Designing a minibinder against an ESAT-6-like protein

The surface that the binder covered on this ESAT-6-like protein was long and mostly helical, with leucines, isoleucines and aromatic rings lying among charged and polar side chains. The structures and outcomes described here are predictions from a structural model, plausible but never checked by experiment.

The target sequence: MSDQIRVSTETLQSRAREYGKAANDIRVILNNLQRLQNTLRTEWEGAAFEGFERQFLELKPKVENFADLMQQINTQLDKTAEAMKQNDQALSKNFGIQNG

The starting binder, 93 residues long: SEEEREEEAQQQQLLIQLIDISAELQDRVAKFIADIKRFISKVTKRYRRAEDEEERRRRRRRDRSEAKAEVFKLMQKVIAYLKVEIDELESLL

The two are predicted to dock like this:
Amino acid sequence: MSDQIRVSTETLQSRAREYGKAANDIRVILNNLQRLQNTLRTEWEGAAFEGFERQFLELKPKVENFADLMQQINTQLDKTAEAMKQNDQALSKNFGIQNG
Amino acid sequence: SEEEREEEAQQQQLLIQLIDISAELQDRVAKFIADIKRFISKVTKRYRRAEDEEERRRRRRRDRSEAKAEVFKLMQKVIAYLKVEIDELESLL
């Protein structure tokens, strides 16, 4: 049993969960921005608001993509940690089988 | 065997590098989230003050327009910050 690999993969998995939390926080932020825009729509009129609304509509998918990316990093780090644990176990098994 | 020990050492070193990189990116993402929350709070507070004053005593048209312009300016700063910072954070990947 490799204690250094176990501790390192557990640390990597803890990091992965923080990216999942970041994805959720970013989605909450986007919801707050959407609410603020809806409120401003009732108070603003004319060309200035139309330009602002267009900028927000262009920003929204960028923020959603970034949240998705944080979630993908969460998944990728979890998969990497699991793969490294399985690879370490496979090396120990193969060494014992080949040499005795 | 020595070969298997060297492969395990390489795997451990790679894992440590991933931990270091992910920690640096995580710190920057956390700062990004904190900064955005602070910007949103500032916009929300400015909007509430303008709304409260209008309800109580009918603001002059100039004063109302200036308060809305300040809220709009803060929102534009948030949008610009998000565009730039998201691009920079993605480039670290």

The starting binder, which the model could not place reliably on the target, was the first running best. Each design made one or more swaps in the running best of the moment, and swaps were carried forward only when their design took over that role.

Design 1 swapped lysine 37 to serine and isoleucine 79 to methionine, one in each of the binder's two helices. Judged against the running best, predicted binding was essentially unchanged. The binder's placement stayed uncertain, leaving no contacts to interpret.

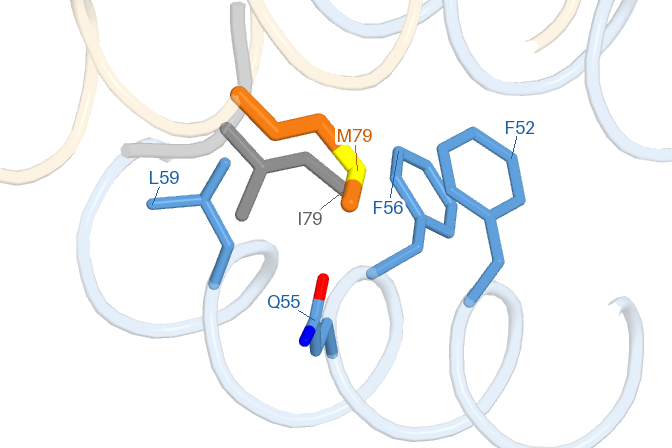
Isoleucine 79 to methionine near target Phe52, Gln55, Phe56 and Leu59, with the old side chain gray, the new one orange and the target's residues blue. Dashes in these pictures mark polar contacts in a single prediction; only those that persist from model to model count as bonds in the text.

For design 2, serine 1 to tyrosine with alanine 23 to glutamate, the predicted change in binding was negligible. Tyr1, at the binder's tip, grazed target Phe95, and Glu23 in the first helix formed a salt bridge with target Arg15. Those charges were complementary, but the pairing brought no evident benefit.

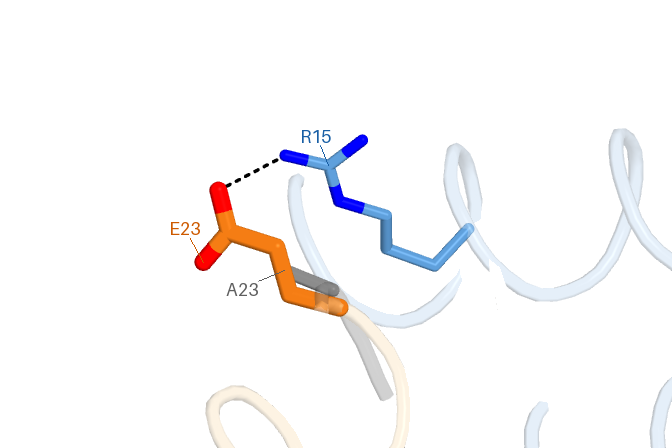
Alanine 23 to glutamate beside target Arg15.

Design 3 swapped glutamine 12 to tryptophan and leucine 14 to isoleucine, and according to the prediction it bound much like the running best. Adding a large ring and shifting a branch early in the first helix left the pose unresolved.

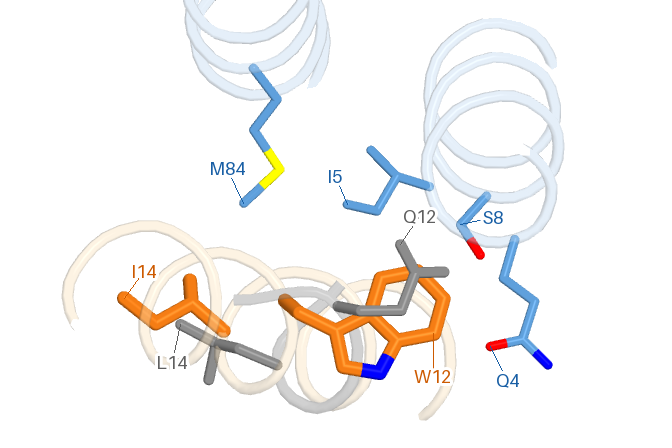
Glutamine 12 to tryptophan and leucine 14 to isoleucine near target Gln4, Ile5, Ser8 and Met84.

With glutamate 4 to arginine in place in design 4, modelled binding stayed about the same. Reversing a charge near the start of the first helix gave the binder no definite position.

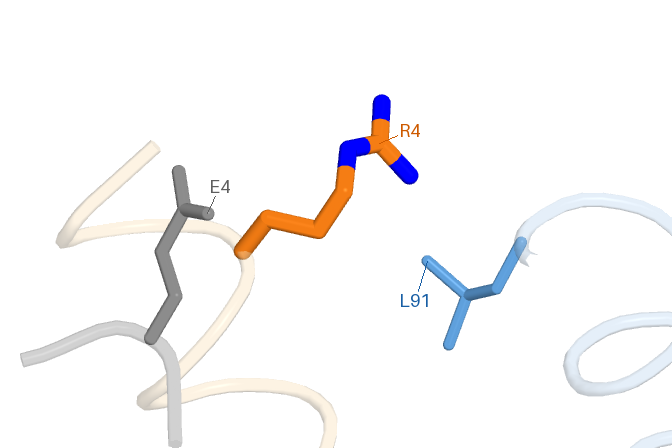
Glutamate 4 to arginine near target Leu91, with the old binder laid onto the new pose.

Design 5, valine 29 to isoleucine with isoleucine 40 to phenylalanine, made no real difference to predicted binding. Both swaps enlarged hydrophobic side chains in the first helix, yet the model still could not settle the complex.

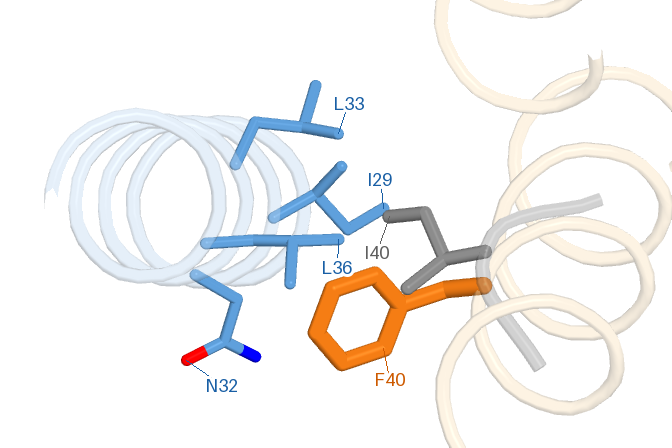
Isoleucine 40 to phenylalanine near target Ile29, Asn32, Leu33 and Leu36.

For design 6, lysine 68 to glutamine, the computed effect on binding was close to none. The second helix lost a positive charge, but without a dependable pose this said little about the position. The starting binder remained the running best.

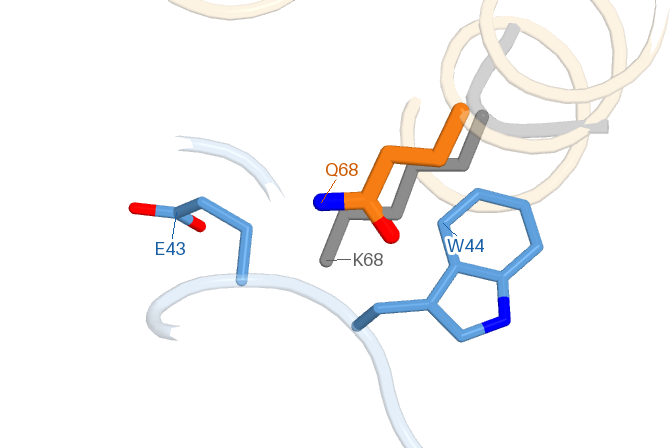
Lysine 68 to glutamine near target Glu43 and Trp44.

Design 7 swapped glutamate 3 to aspartate, methionine 75 to tyrosine and leucine 89 to isoleucine, and was predicted to bind far better. A defined pose now appeared. Tyr75, in the second helix, packed against target Leu33, Leu36, Gln37, Leu40 and Phe52, and hydrogen-bonded to Gln37 and the backbone of Leu33. Tyrosine suits such a site because its ring covers hydrophobic surface while its hydroxyl can reach polar partners. Further along, Ile89 rested on target Phe66, whereas Asp3 had no lasting contact. Tyr75 looked the likeliest contributor, but no swap was tested alone. This became the running best.

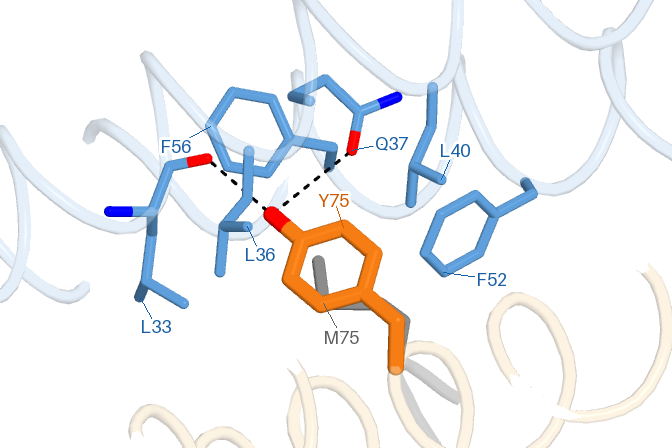
Methionine 75 to tyrosine among target Leu33, Leu36, Gln37, Leu40, Phe52 and Phe56.

With glutamate 8 to tyrosine, leucine 25 to alanine and phenylalanine 32 to glycine, design 8 had far weaker predicted binding and no reliable pose. In the first helix, Glu8 had touched target Ile5 and sat near the like charge of Asp88, Leu25 had packed against target Tyr19, and Phe32 against target Phe66. Lost hydrophobic packing, along with glycine's tendency to loosen a helix, probably outweighed any relief from repulsion.

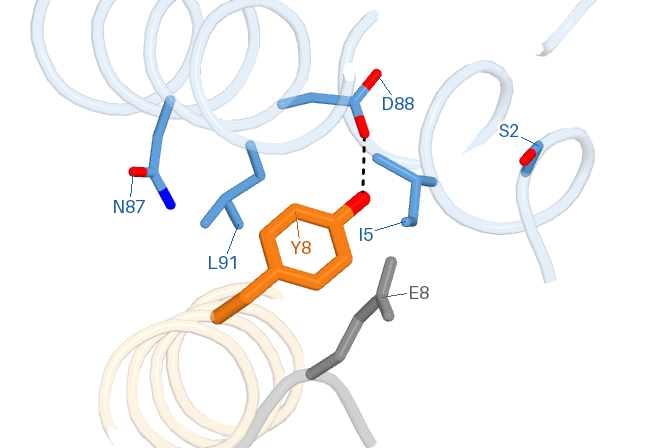
Glutamate 8 to tyrosine near target Ser2, Ile5, Asn87, Asp88 and Leu91.

Design 9, aspartate 20 to arginine, improved predicted binding and became the running best. Neither side chain at this first-helix position held a steady contact with the target, so direct contact did not explain the gain. Nearby, binder Ile19 gained a backbone hydrogen bond with target Arg15, and binder Ser22 also hydrogen-bonded to that arginine. Binder Leu15 lost its packing against target Leu12 and Met84, and binder Ala23 against Arg15. The swap may have acted indirectly, by reseating the helix.

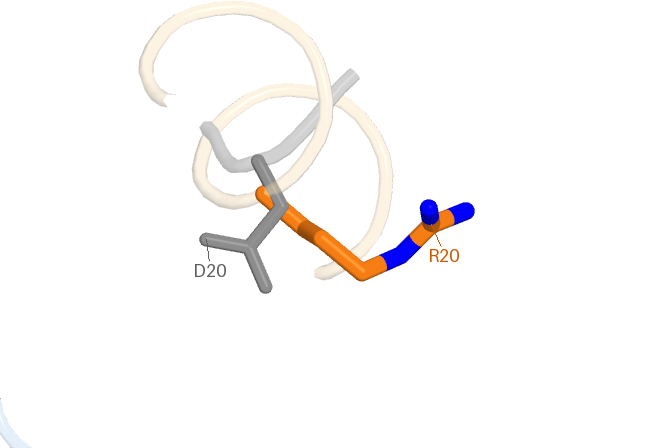
Aspartate 20 to arginine, with the old binder laid onto the new pose and no target residue close enough to draw.

For design 10, lysine 68 to arginine, glutamine 76 to histidine and glutamate 90 to tryptophan, the predicted change in binding was a decrease. All three lay in the second helix. Lys68 had formed a salt bridge with target Glu43, whereas Arg68 hydrogen-bonded to that residue's backbone and leaned on target Trp44. His76 kept the glutamine's contact with target Phe52. Position 90 moved from target Phe66 to Leu69, and binder Leu93 lost target Ile73. The missing salt bridge or the disturbed end of the helix could have been responsible.

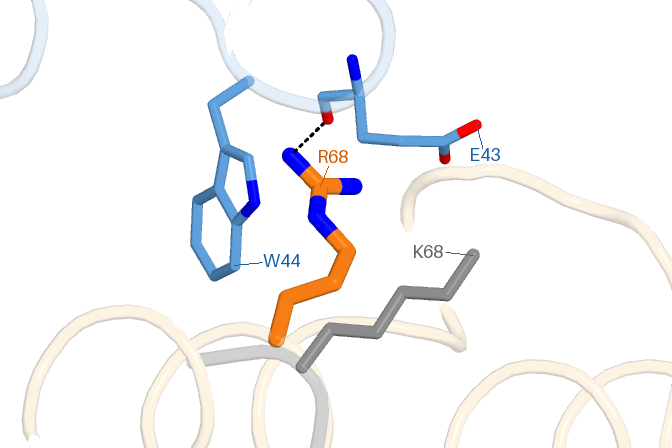
Lysine 68 to arginine beside target Glu43 and Trp44.

Design 11 swapped leucine 25 to methionine, isoleucine 33 to tyrosine and valine 71 to alanine. According to the prediction it bound far worse, and its placement became uncertain. Leu25 and Val71 had only brushed target Tyr19 and Leu40, respectively, but Ile33 in the first helix had fitted against target Ala22, Asp25 and Ile26. A tyrosine may have been too bulky there, although the other swaps could have contributed.

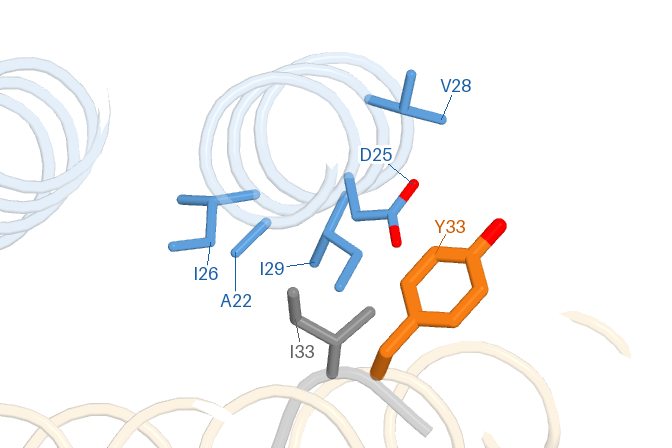
Isoleucine 33 to tyrosine near target Ala22, Asp25, Ile26, Val28 and Ile29.

With isoleucine 21 to proline and lysine 68 to glutamine, design 12 was modelled as a far weaker binder. Pro21, like the isoleucine, merely skimmed target Tyr19, but proline lacks a backbone amide hydrogen and may have distorted the first helix. Consistent with that, binder Ile19 lost its hydrogen bond with target Arg15, and binder Ser22 lost target Leu77. Gln68 lay against target Trp44 without the salt bridge to Glu43, and binder Leu93 left target Ile73. A new salt bridge from binder Glu90 to target Lys62 evidently did not compensate.

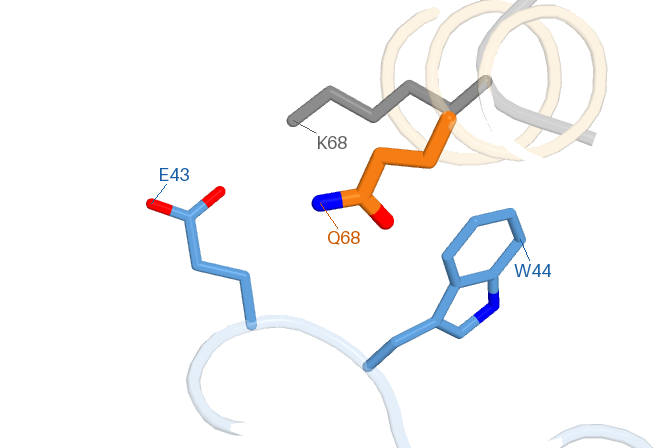
Lysine 68 to glutamine beside target Glu43 and Trp44.

Design 13, leucine 18 to tyrosine with lysine 83 to serine, strengthened predicted binding and became the running best. Tyr18 in the first helix kept the leucine's partners, target Gln76 and Leu77, and its polar-tipped ring plausibly suited that mixed patch. In the second helix, Lys83 had only just reached target Leu59 and Lys62, while Ser83 hydrogen-bonded to Lys62, replacing a possible repulsion between lysines. Binder Ile16 and Lys37 also gained packing against target Ile5 and Asp25, respectively. Either swap might have supplied the gain.

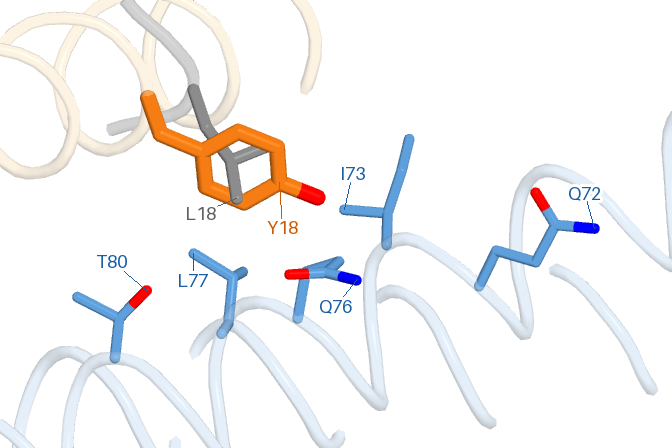
Leucine 18 to tyrosine near target Gln72, Ile73, Gln76, Leu77 and Thr80.

For design 14, leucine 15 to valine, isoleucine 86 to tryptophan and glutamate 90 to aspartate, the computed change in binding was a large decrease, and the pose was lost. Leu15 had packed against target Thr80, Ile86 against target Val63 and Phe66, and Glu90 against Phe66. Tryptophan may have overfilled its site on the second helix, while the two shortened side chains may have fallen short of their partners.

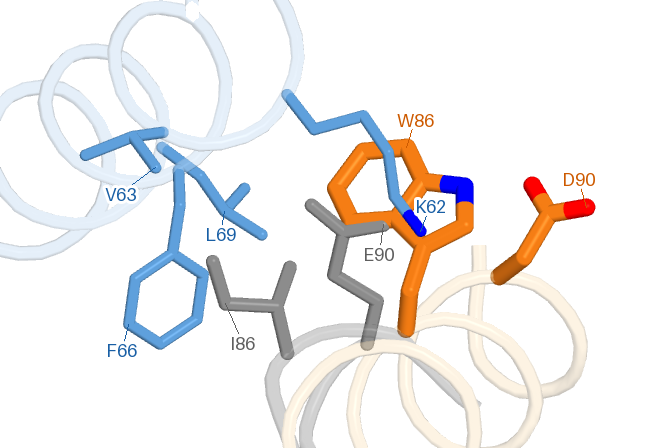
Isoleucine 86 to tryptophan and glutamate 90 to aspartate near target Lys62, Val63, Phe66 and Leu69, with the variant laid onto the earlier design's pose.

Design 15 swapped lysine 37 to glutamate, isoleucine 79 to glutamate and isoleucine 89 to lysine, and was predicted to bind far worse, with no trustworthy pose. Lys37, though close to target Lys21, had packed against target Asp25 and Ile29 and formed a salt bridge with Asp25, which a glutamate would repel. Ile79 had covered target Phe52 and Leu59, and Ile89 target Phe66. Burying charges against such hydrophobic surfaces is costly, so any of the three could have hurt.

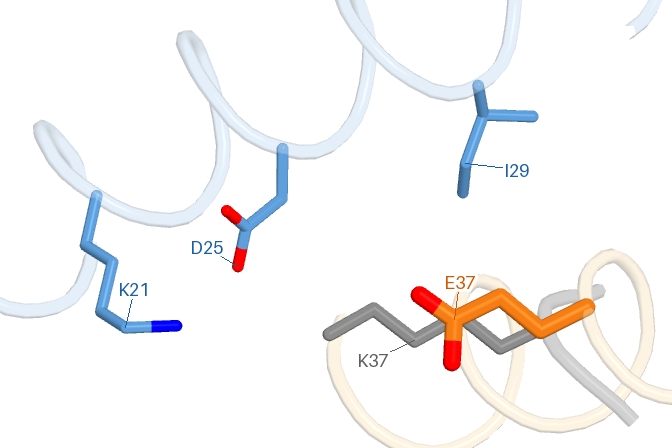
Lysine 37 to glutamate near target Lys21, Asp25 and Ile29.

With serine 22 to threonine and leucine 82 to isoleucine, design 16 had stronger predicted binding and became the running best. Thr22 kept the backbone hydrogen bond with target Tyr19, gave up the serine's bond to target Arg15 and contact with Leu77, and packed against target Tyr19 and Ile73. Its extra methyl group may have suited those neighbours. Ile82 kept the leucine's partners, target Leu33 and Leu59. Elsewhere, binder Ile33 gained target Ile29 and binder Tyr75 lost its packing on Leu33. Neither swap was tested separately.

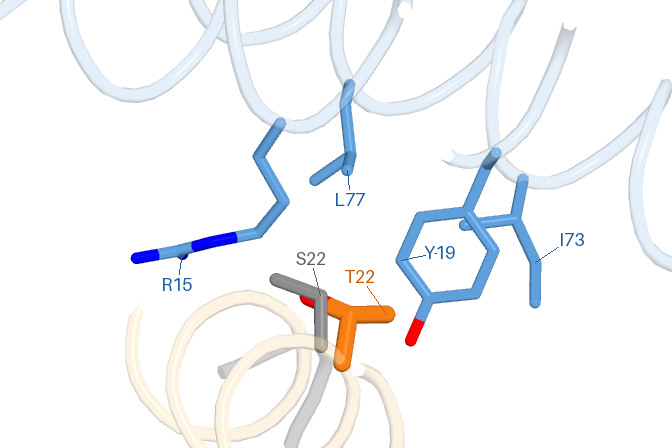
Serine 22 to threonine near target Arg15, Tyr19, Ile73 and Leu77.

Design 17, glutamine 11 to glutamate with isoleucine 79 to methionine, left predicted binding about level and was not kept. Position 11 had no consistent contact before or after. Met79 retained target Leu59 and reached Gln55 and Phe56 as well. The site seemed to tolerate a longer hydrophobic chain, but extra contacts did not amount to an improvement.

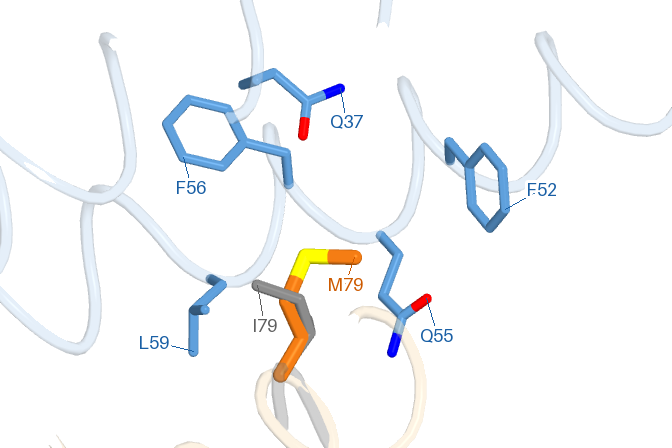
Isoleucine 79 to methionine near target Gln37, Phe52, Gln55, Phe56 and Leu59.

For design 18, leucine 25 to valine with leucine 93 to lysine, the predicted change in binding was a decrease. Val25 sat more closely against target Tyr19 than the leucine had. Binder Thr22 exchanged its packing on target Ile73 for a hydrogen bond to Arg15, while binder Tyr75 and Ile79 picked up target Leu33 and Phe56, respectively. Lys93, at the binder's end, kept the leucine's partners, target Leu69 and Ile73, but brought a charge to that hydrophobic patch. That charge, or valine's poorer fit in a helix, might explain the loss.

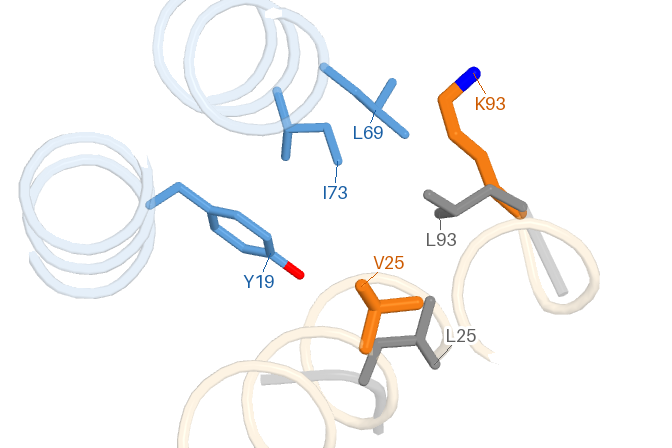
Leucine 93 to lysine and leucine 25 to valine near target Tyr19, Leu69 and Ile73.

Design 19 swapped isoleucine 33 to lysine and isoleucine 82 to alanine, and according to the prediction it bound worse. Lys33 kept the isoleucine's contacts with target Ala22, Asp25, Ile26 and Ile29 and added a salt bridge to Asp25. Ala82 still touched target Leu59 but no longer reached Leu33. The salt bridge apparently could not offset a gap at position 82, a less hydrophobic side chain at 33, or both.

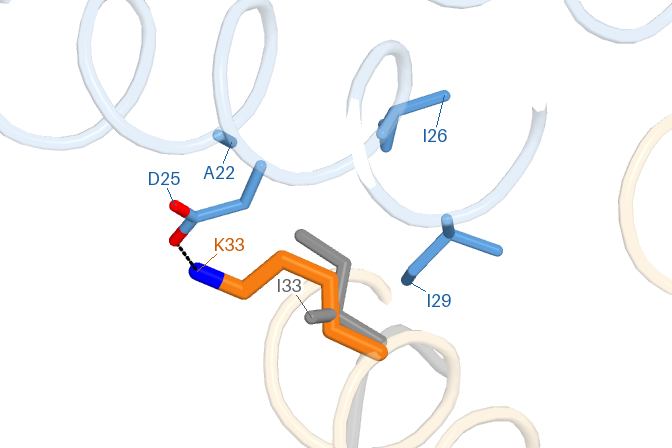
Isoleucine 33 to lysine beside target Ala22, Asp25, Ile26 and Ile29.

The best overall was design 16, which had a confidently modelled interface and was predicted to bind far better than the starting binder. It carried Asp3, Tyr75 and Ile89 from design 7, Arg20 from design 9, Tyr18 and Ser83 from design 13, and its own Thr22 and Ile82.

Its sequence: SEDEREEEAQQQQLLIQYIRITAELQDRVAKFIADIKRFISKVTKRYRRAEDEEERRRRRRRDRSEAKAEVFKLYQKVIAYISVEIDEIESLL

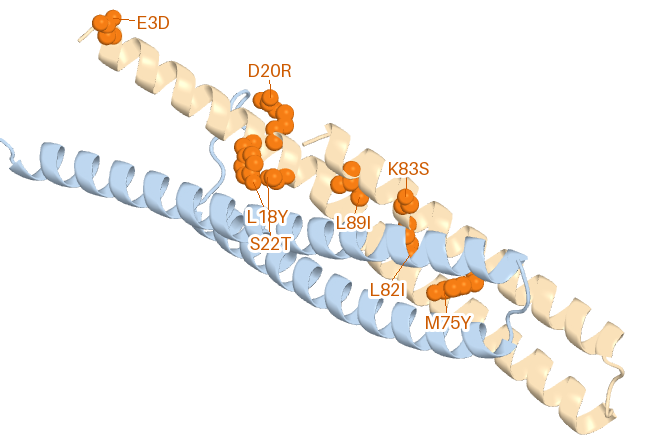
The whole final complex, with the target pale blue, the binder pale orange and the side chains that differ from the start as orange spheres.

For this target, the predictions favored two intact helices presenting a long hydrophobic face. On the binder's second helix, they favored tyrosine at 75, combining packing around target Leu36, Leu40 and Phe52 with hydrogen bonds to Gln37 and the Leu33 backbone. Medium-sized hydrophobic side chains at 79, 82, 86, 89 and 93 covered target Leu59, Val63, Phe66, Leu69 and Ile73. On the first helix, the favored arrangement had Leu15 and Tyr18 against the target's Gln76 to Thr80 stretch, Thr22 at target Tyr19, Phe32 at target Phe66 and Ile33 at target Ile26 and Ile29, with Arg20 helping without direct contact. Among polar partners, the predictions favored Lys68 opposite target Glu43, and Ser83 and Asp87 opposite target Lys62.

The predictions disfavored designs that put charges on hydrophobic patches, large rings at 33 or 86, much smaller side chains at packing positions, or proline or glycine within a helix. Because those swaps came in groups, each warning remained an inference.